A leucine near the end of a helix sat in the middle of our site, with a glutamate on one side and a lysine on the other. It belonged to a Flavobacteriaceae protein, tentatively annotated as the Rossmann fold nucleotide-binding protein Smf, and our sequence may be just one domain of it.

Here is that target: MQDAQKTAIQKQLFVELDTTEKVIYNYLKENEKQQLDIIAINCNLPIFKVAGILLNMELKGVVRPLPGKLFEIL

And here is the nanobody we started from: QVQLQESGGGLVQAGGSLRLSCAASGTTFRLAPVGWYRQAPGKERELVAGISSFDMIAYADSVKSRFTISRDNAKNTVYLQMNSLKPEDTAVYYCAARLYGLPRRRYWGQGTQVTVSS

Folding the sequences together gives this model.
Amino acid sequence: MQDAQKTAIQKQLFVELDTTEKVIYNYLKENEKQQLDIIAINCNLPIFKVAGILLNMELKGVVRPLPGKLFEIL
Amino acid sequence: QVQLQESGGGLVQAGGSLRLSCAASGTTFRLAPVGWYRQAPGKERELVAGISSFDMIAYADSVKSRFTISRDNAKNTVYLQMNSLKPEDTAVYYCAARLYGLPRRRYWGQGTQVTVSS
Repeated sequence: MQDAQKTAIQKQLFVELDTTEKVIYNYLKENEKQQLDIIAINCNLPIFKVAGILLNMELKGVVRPLPGKLFEIL
Repeated sequence: QVQLQESGGGLVQAGGSLRLSCAASGTTFRLAPVGWYRQAPGKERELVAGISSFDMIAYADSVKSRFTISRDNAKNTVYLQMNSLKPEDTAVYYCAARLYGLPRRRYWGQGTQVTVSS
């Protein structure tokens, strides 16, 4: 049980994240699902950049979108 | 076997248009996040346009208003319409997707060259 959780987390951490992606990842890790606009405000990033960053992270398999422009880490 | 195949690249004069296609075989694009990336010589691969599993669309600033991404589920194909092309758009363009129901990883096409002459 504990080993399966650790392996899943380590597989996501093996995905290469750039500096800005790491900021968003760590924010979502601490704050659970958050709306796109709130991510932008609290990560101090322009909203239009956050949309592209989150999409890139979705393609990397580290976040998923939810209804209402919410995002959470996988 | 799952493959993504890009097509529609080529040589075009500045101001011209191209439509890139990314067709999936062996699976479906339905509900899949899909992105178009490009890589110019000596540069890192960058996302230029994408559509998420919840239909959020994003564009790089450099291609905003000139490029349009769309999805045609009946043809299992994602398109990138590229208008008002500039020499700076010269790159190899790659399609990428996370395809559900298969090993949950990002799949890449082989790339298609786009060359924009002045």

Nothing was tested at the bench, so every structure and every effect on binding here is a model's prediction. Numbering runs sequentially along each chain, without an antibody scheme.

That leucine was the target's L59, and the binder's P33, Y37, R98 and R106 gathered around it. The binder's CDR2 reached across the helix to a strand carrying the target's P65, L66 and P67. A script chose substitutions, always applying them to the best design so far, the incumbent.

We began with G35→H/S52→L/R98→I/R106→Y. The binder's G35 grazed target L59, and S52 grazed L55 and E58. Both arginines lay against L59, and R98 also hydrogen-bonded to its backbone. The variant was predicted to be far less able to bind. No reliable pose emerged, perhaps through crowding or the loss of that bond.

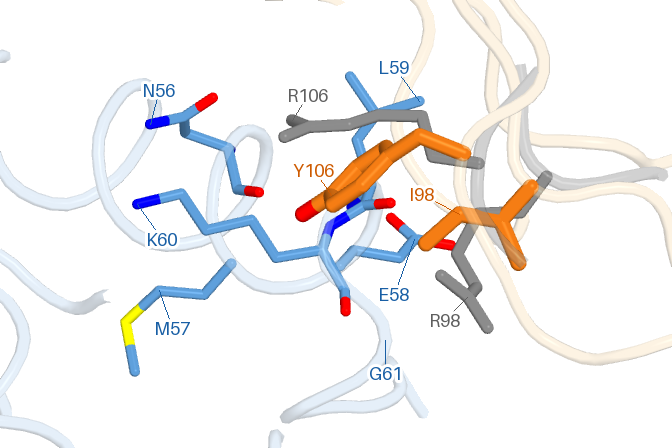
R106→Y and R98→I on the earlier pose near target L59 and K60, with old side chains gray, new ones orange and target residues blue. Dashes in these pictures mark polar contacts in a single prediction; the discussion ignores those that don't recur across predictions.

Next came G50→K/S53→N in CDR2. G50 had brushed target L55, while S53 hydrogen-bonded to E58 through both backbone and side chain. The model had this binding far worse, and could not place it confidently. A lysine may simply not fit where glycine sat.

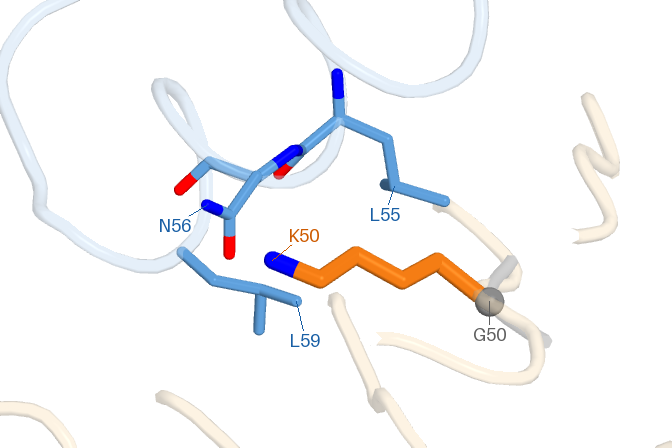
G50→K on the earlier pose, near target L55, N56 and L59.

The third trial, S52→Y/S53→V/F54→Y/R98→K, changed both serines near target E58, the phenylalanine lying on P65 through P67, and the arginine at L59. It was predicted to hurt binding badly. The pose was uncertain, but valine has no hydroxyl to offer E58, which may have contributed.

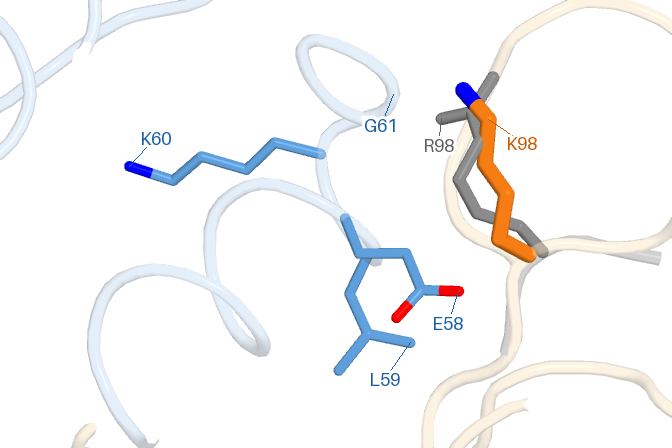
R98→K on the earlier pose, beside target L59, K60 and G61.

In A58→L/R98→E, the binder's A58 had rested on target A51, and R98 on L59 through G61. This variant was expected to be much less able to bind, and found no convincing pose. Glutamate cannot donate a hydrogen bond to a backbone carbonyl as arginine can, though the bulkier leucine could also have been responsible.

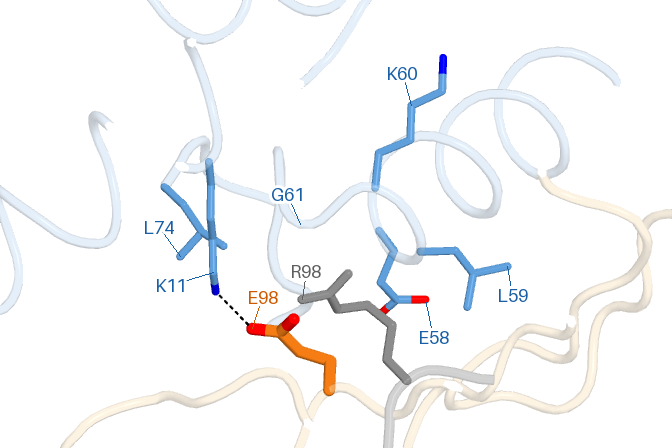
R98→E with target E58, L59, K60 and G61.

G50→H/S52→R replaced two small binder residues that skimmed target L55. Computed binding was far worse, with no settled pose. Their light contacts may have reflected a tight space with little room to fill.

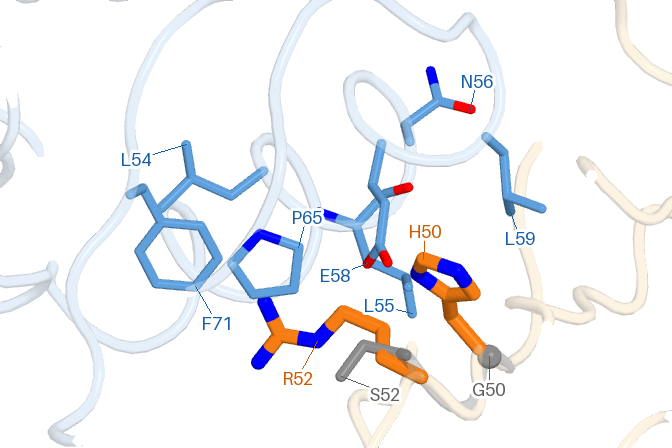
S52→R and G50→H on the earlier pose, around target L55 and E58.

Then came G35→H/S53→N/A96→G/R106→P, changing the binder's partner for target E58 and three residues touching L59, two of them only faintly. The model predicted severe harm to binding. It gave no trustworthy pose, so we could not single out a cause.

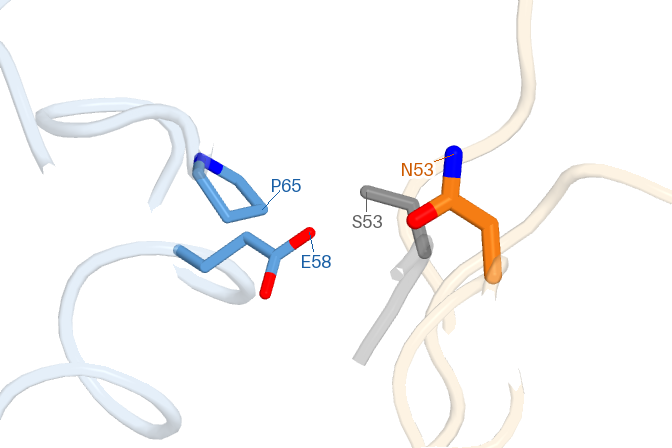
S53→N on the earlier pose, with target E58 and P65.

In F54→L/R104→D, the binder's F54 had covered target P65, L66 and P67, while R104 had no lasting contact. The variant was predicted to be far better able to bind, and became the incumbent. L54 kept all three contacts, and the binder's L47 gained one with target G52. Leucine may fit that nonpolar strand more comfortably than a rigid ring, although the charge reversal at 104 could also have mattered.

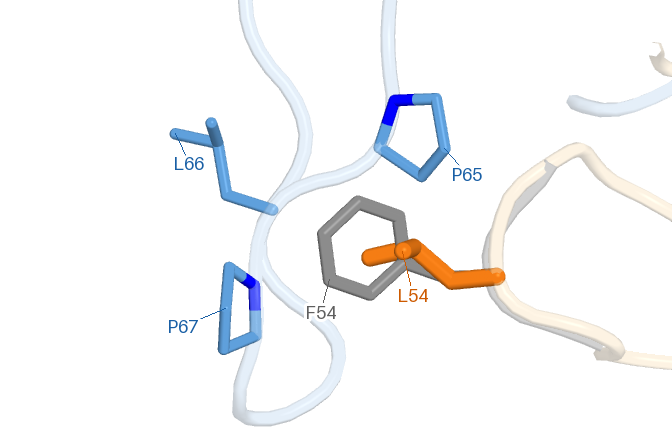
F54→L against target P65, L66 and P67.

On that design we tried V34→P/G35→A/S52→G/R106→I. The first three had only grazed the target helix, and R106 leaned on L59. Predicted binding was worse. The nanobody took a different pose, with I106 on target I9 and L13, and P34 lost steady contact. Proline may have distorted the backbone beneath the binding face.

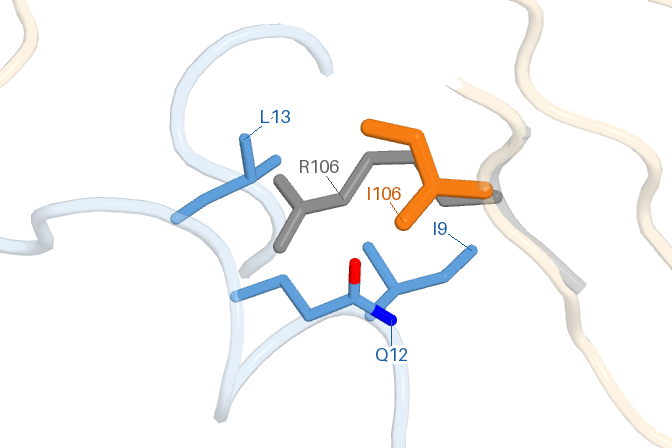
R106→I near target I9, Q12 and L13, with the old binder laid onto the new pose.

P33→K/G35→P/G50→N/A96→L followed. The binder's P33 had sat against target E58 and L59, and the others lightly touched L55 or L59. The change was computed to hurt binding greatly, leaving no dependable pose. All four residues grew, so crowding was plausible.

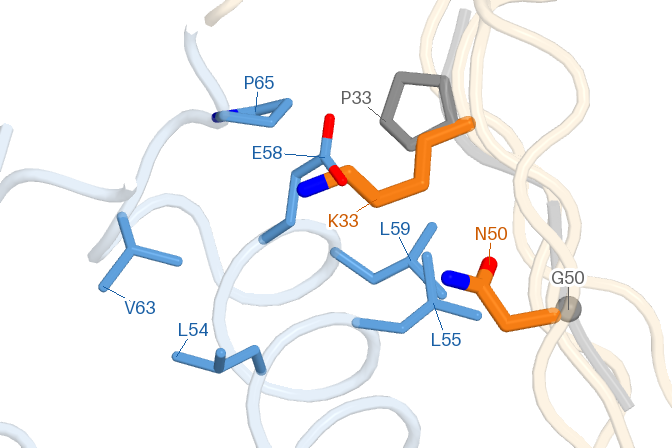
P33→K and G50→N on the earlier pose, near target L55, E58 and L59.

P33→V/R106→I altered two binder residues flanking target L59. The variant was predicted to be about as able to bind, so the incumbent stayed. V33 added target L55 to its contacts, I106 held on to L59, and the binder's M56 picked up P65 and K69. Modest nonpolar side chains seemed tolerated, but extra contacts brought no evident gain.

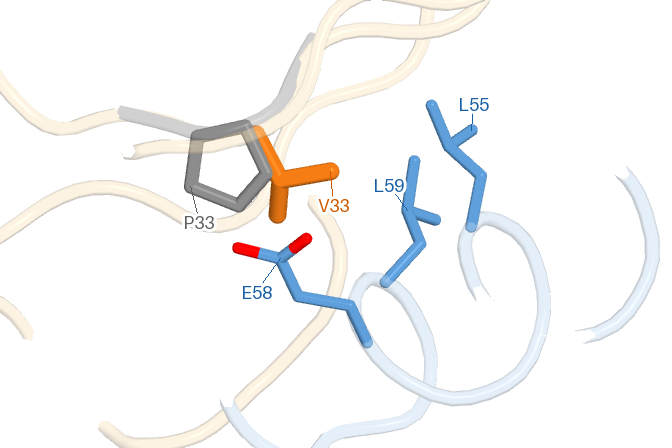
P33→V with target L55, E58 and L59.

With P33→H/L54→V, we changed the binder's contacts with target E58 and L59 and with the proline-bearing strand. The model had it binding much worse, in no clear pose. Histidine may have been too large, or valine too short.

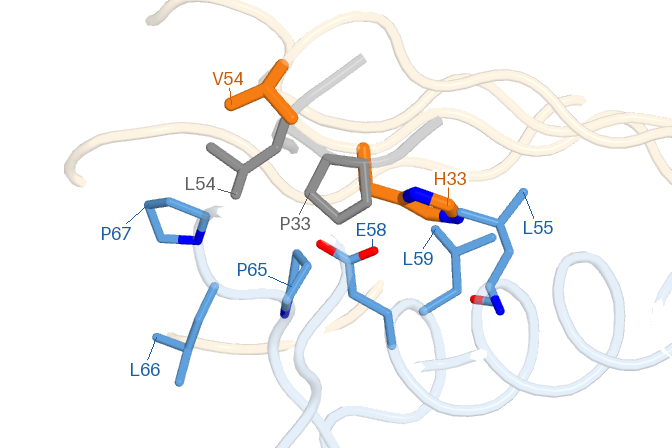
P33→H and L54→V on the earlier pose, facing target E58, L59 and P65 through P67.

P33→Y/L54→Q/Y100→V/R106→K revisited those two positions, along with R106 on target L59 and Y100, which had no regular partner. This was predicted to damage binding heavily, and the placement was unreliable. A large ring against the helix and a polar amide on the strand were both suspects.

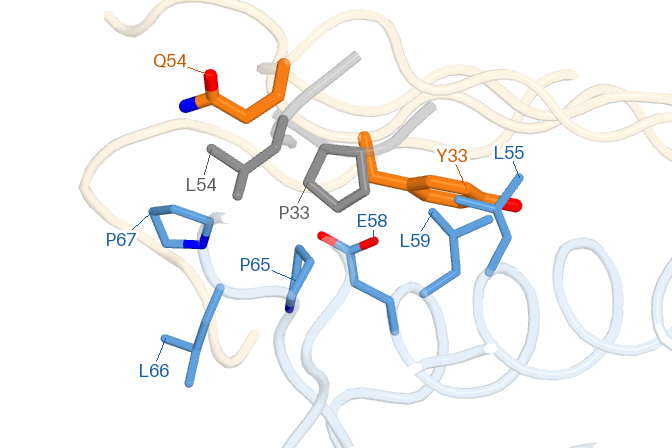
L54→Q and P33→Y on the earlier pose, near target L55, L59 and P65 through P67.

In L31→G/P33→V/S52→T/G101→L, the binder's L31 and G101 had no steady contacts, P33 touched target E58 and L59, and S52 skimmed L55 and E58. The variant was expected to be better able to bind, and took over as incumbent. V33 and T52 both pressed on L55, while the binder's L47 met N56 and M56 met K69. Threonine's extra methyl may have filled a small gap, but it was never tested alone.

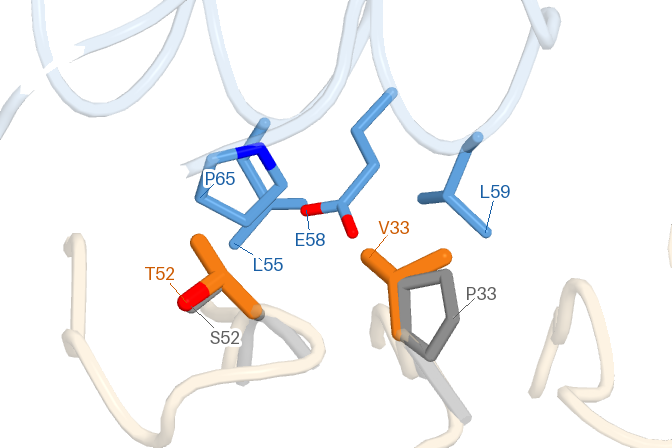
P33→V and S52→T around target L55, E58 and L59.

Next was S53→T/A58→T, at the serine bonded to target E58 and the alanine resting on A51. Modelled binding was worse. Yet T53 kept both hydrogen bonds, T58 added target L55, and T52 gained E58. These contacts did not explain the decline.

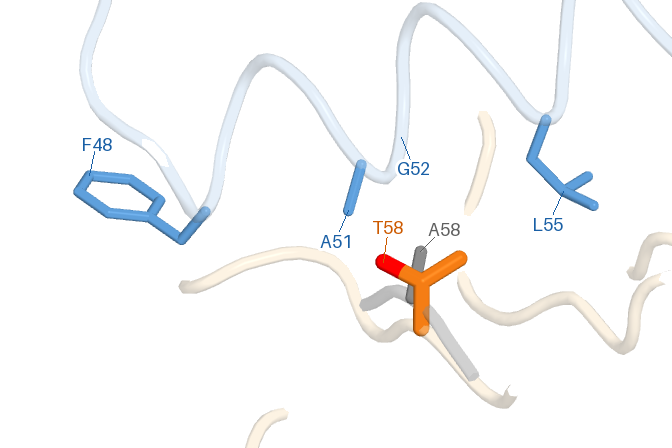
A58→T beside target F48, A51, G52 and L55.

G50→R/A97→V changed binder residues that brushed target L55 and L59, respectively. It was predicted to hurt binding severely, and no pose was convincing. Every replacement of G50 had now fared this way, suggesting a lack of room, although each came with other substitutions.

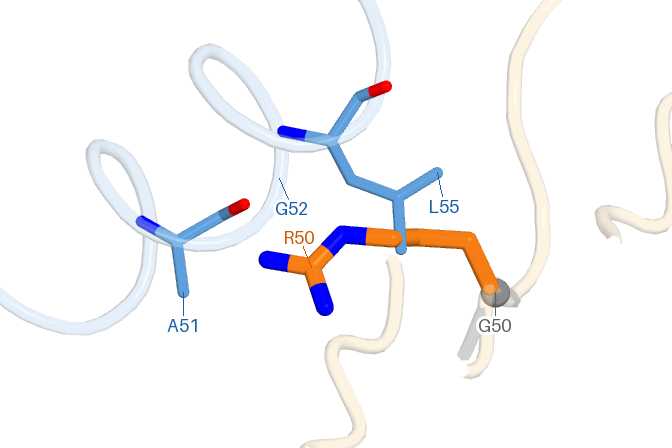
G50→R on the earlier pose, near target A51, G52 and L55.

T52→S/L54→F restored two starting residues, replacing the threonine on target L55 and the leucine on P65 through P67. The variant was predicted to be less able to bind. The pose shifted, and F54 kept P65 but traded L66 and P67 for K69 and F71. The binder's Y37 lost its hydrogen bond to N56 and its contact with L59. The ring may have nudged the nanobody off its seat.

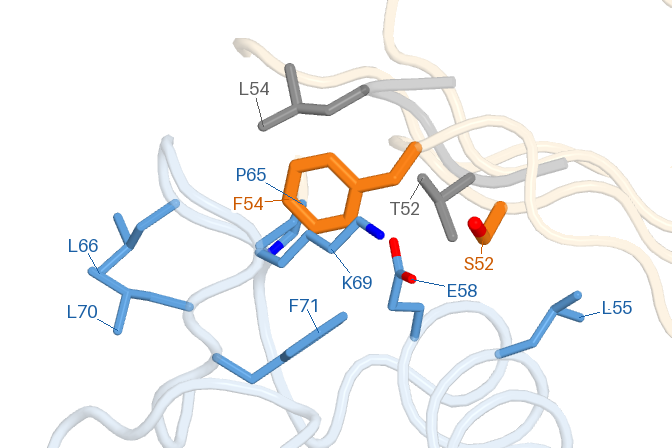
L54→F and T52→S with target L55, P65, K69 and F71.

In F29→L/R106→I, the binder's F29 had no stable target contact, and R106 lay on L59. The model had this binding better, and it became the incumbent. I106 stayed on L59, and L29 still had no steady partner. Isoleucine is a natural neighbor for leucine, but it had brought no gain alongside P33→V earlier, so the credit remained uncertain.

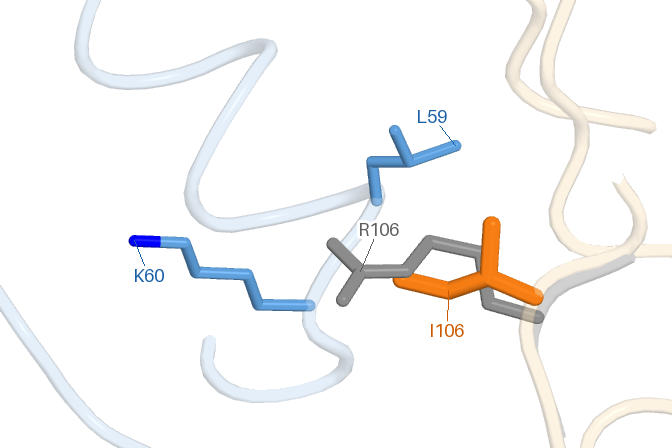
R106→I beside target L59 and K60.

L54→F/I106→T then replaced the binder's leucine on the target strand and its isoleucine on L59. The change was predicted to hurt binding greatly, and was dropped. T106 hydrogen-bonded to the L59 backbone, and the binder's D61 formed a salt bridge with target K49. But F54 moved to K69 and F71, and S53 lost both bonds to E58. The new polar contacts apparently could not compensate for displacing CDR2.

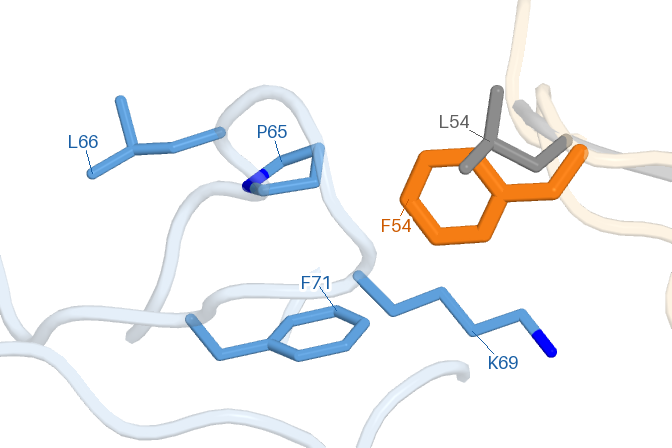
L54→F with target P65, L66, K69 and F71, the old binder laid onto the new pose.

The best design therefore carried F29→L/L31→G/P33→V/S52→T/F54→L/G101→L/R104→D/R106→I. It was predicted to bind far better than the start, with a confidently modelled interface.

Its sequence was: QVQLQESGGGLVQAGGSLRLSCAASGTTLRGAVVGWYRQAPGKERELVAGITSLDMIAYADSVKSRFTISRDNAKNTVYLQMNSLKPEDTAVYYCAARLYLLPDRIYWGQGTQVTVSS

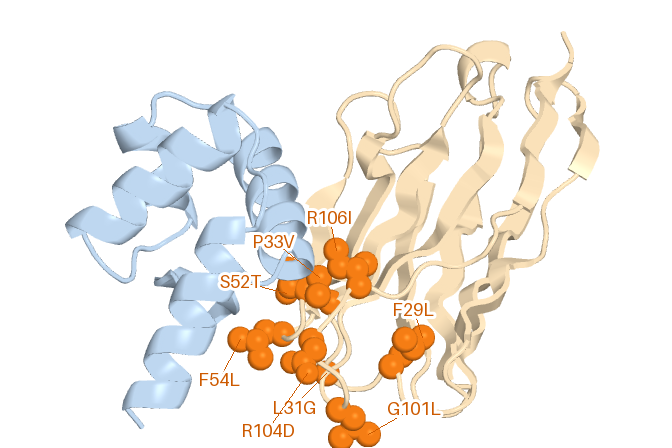
The final complex, with the target pale blue, the binder pale orange and side chains that differ from the start as orange spheres.

So what did this target want? The predictions favored compact nonpolar packing around its L55 and L59, supplied by the binder's V33, L47, the methyl of T52, and I106. They favored leucine at binder position 54 against the target's P65 through P67, with M56 alongside on P65, K69 and F71. Three polar anchors stayed in every incumbent: the binder's Y37 to target N56, S53 to E58, and R98 to the backbone of L59.

The predictions also favored keeping the binder's G35, G50 and A58 small. They argued against bulky residues at 33 and 52, against restoring the ring at 54, and against giving up S53 or R98. Because the substitutions always came in groups, these were patterns rather than isolated effects, but extra contacts alone were a poor guide to predicted binding.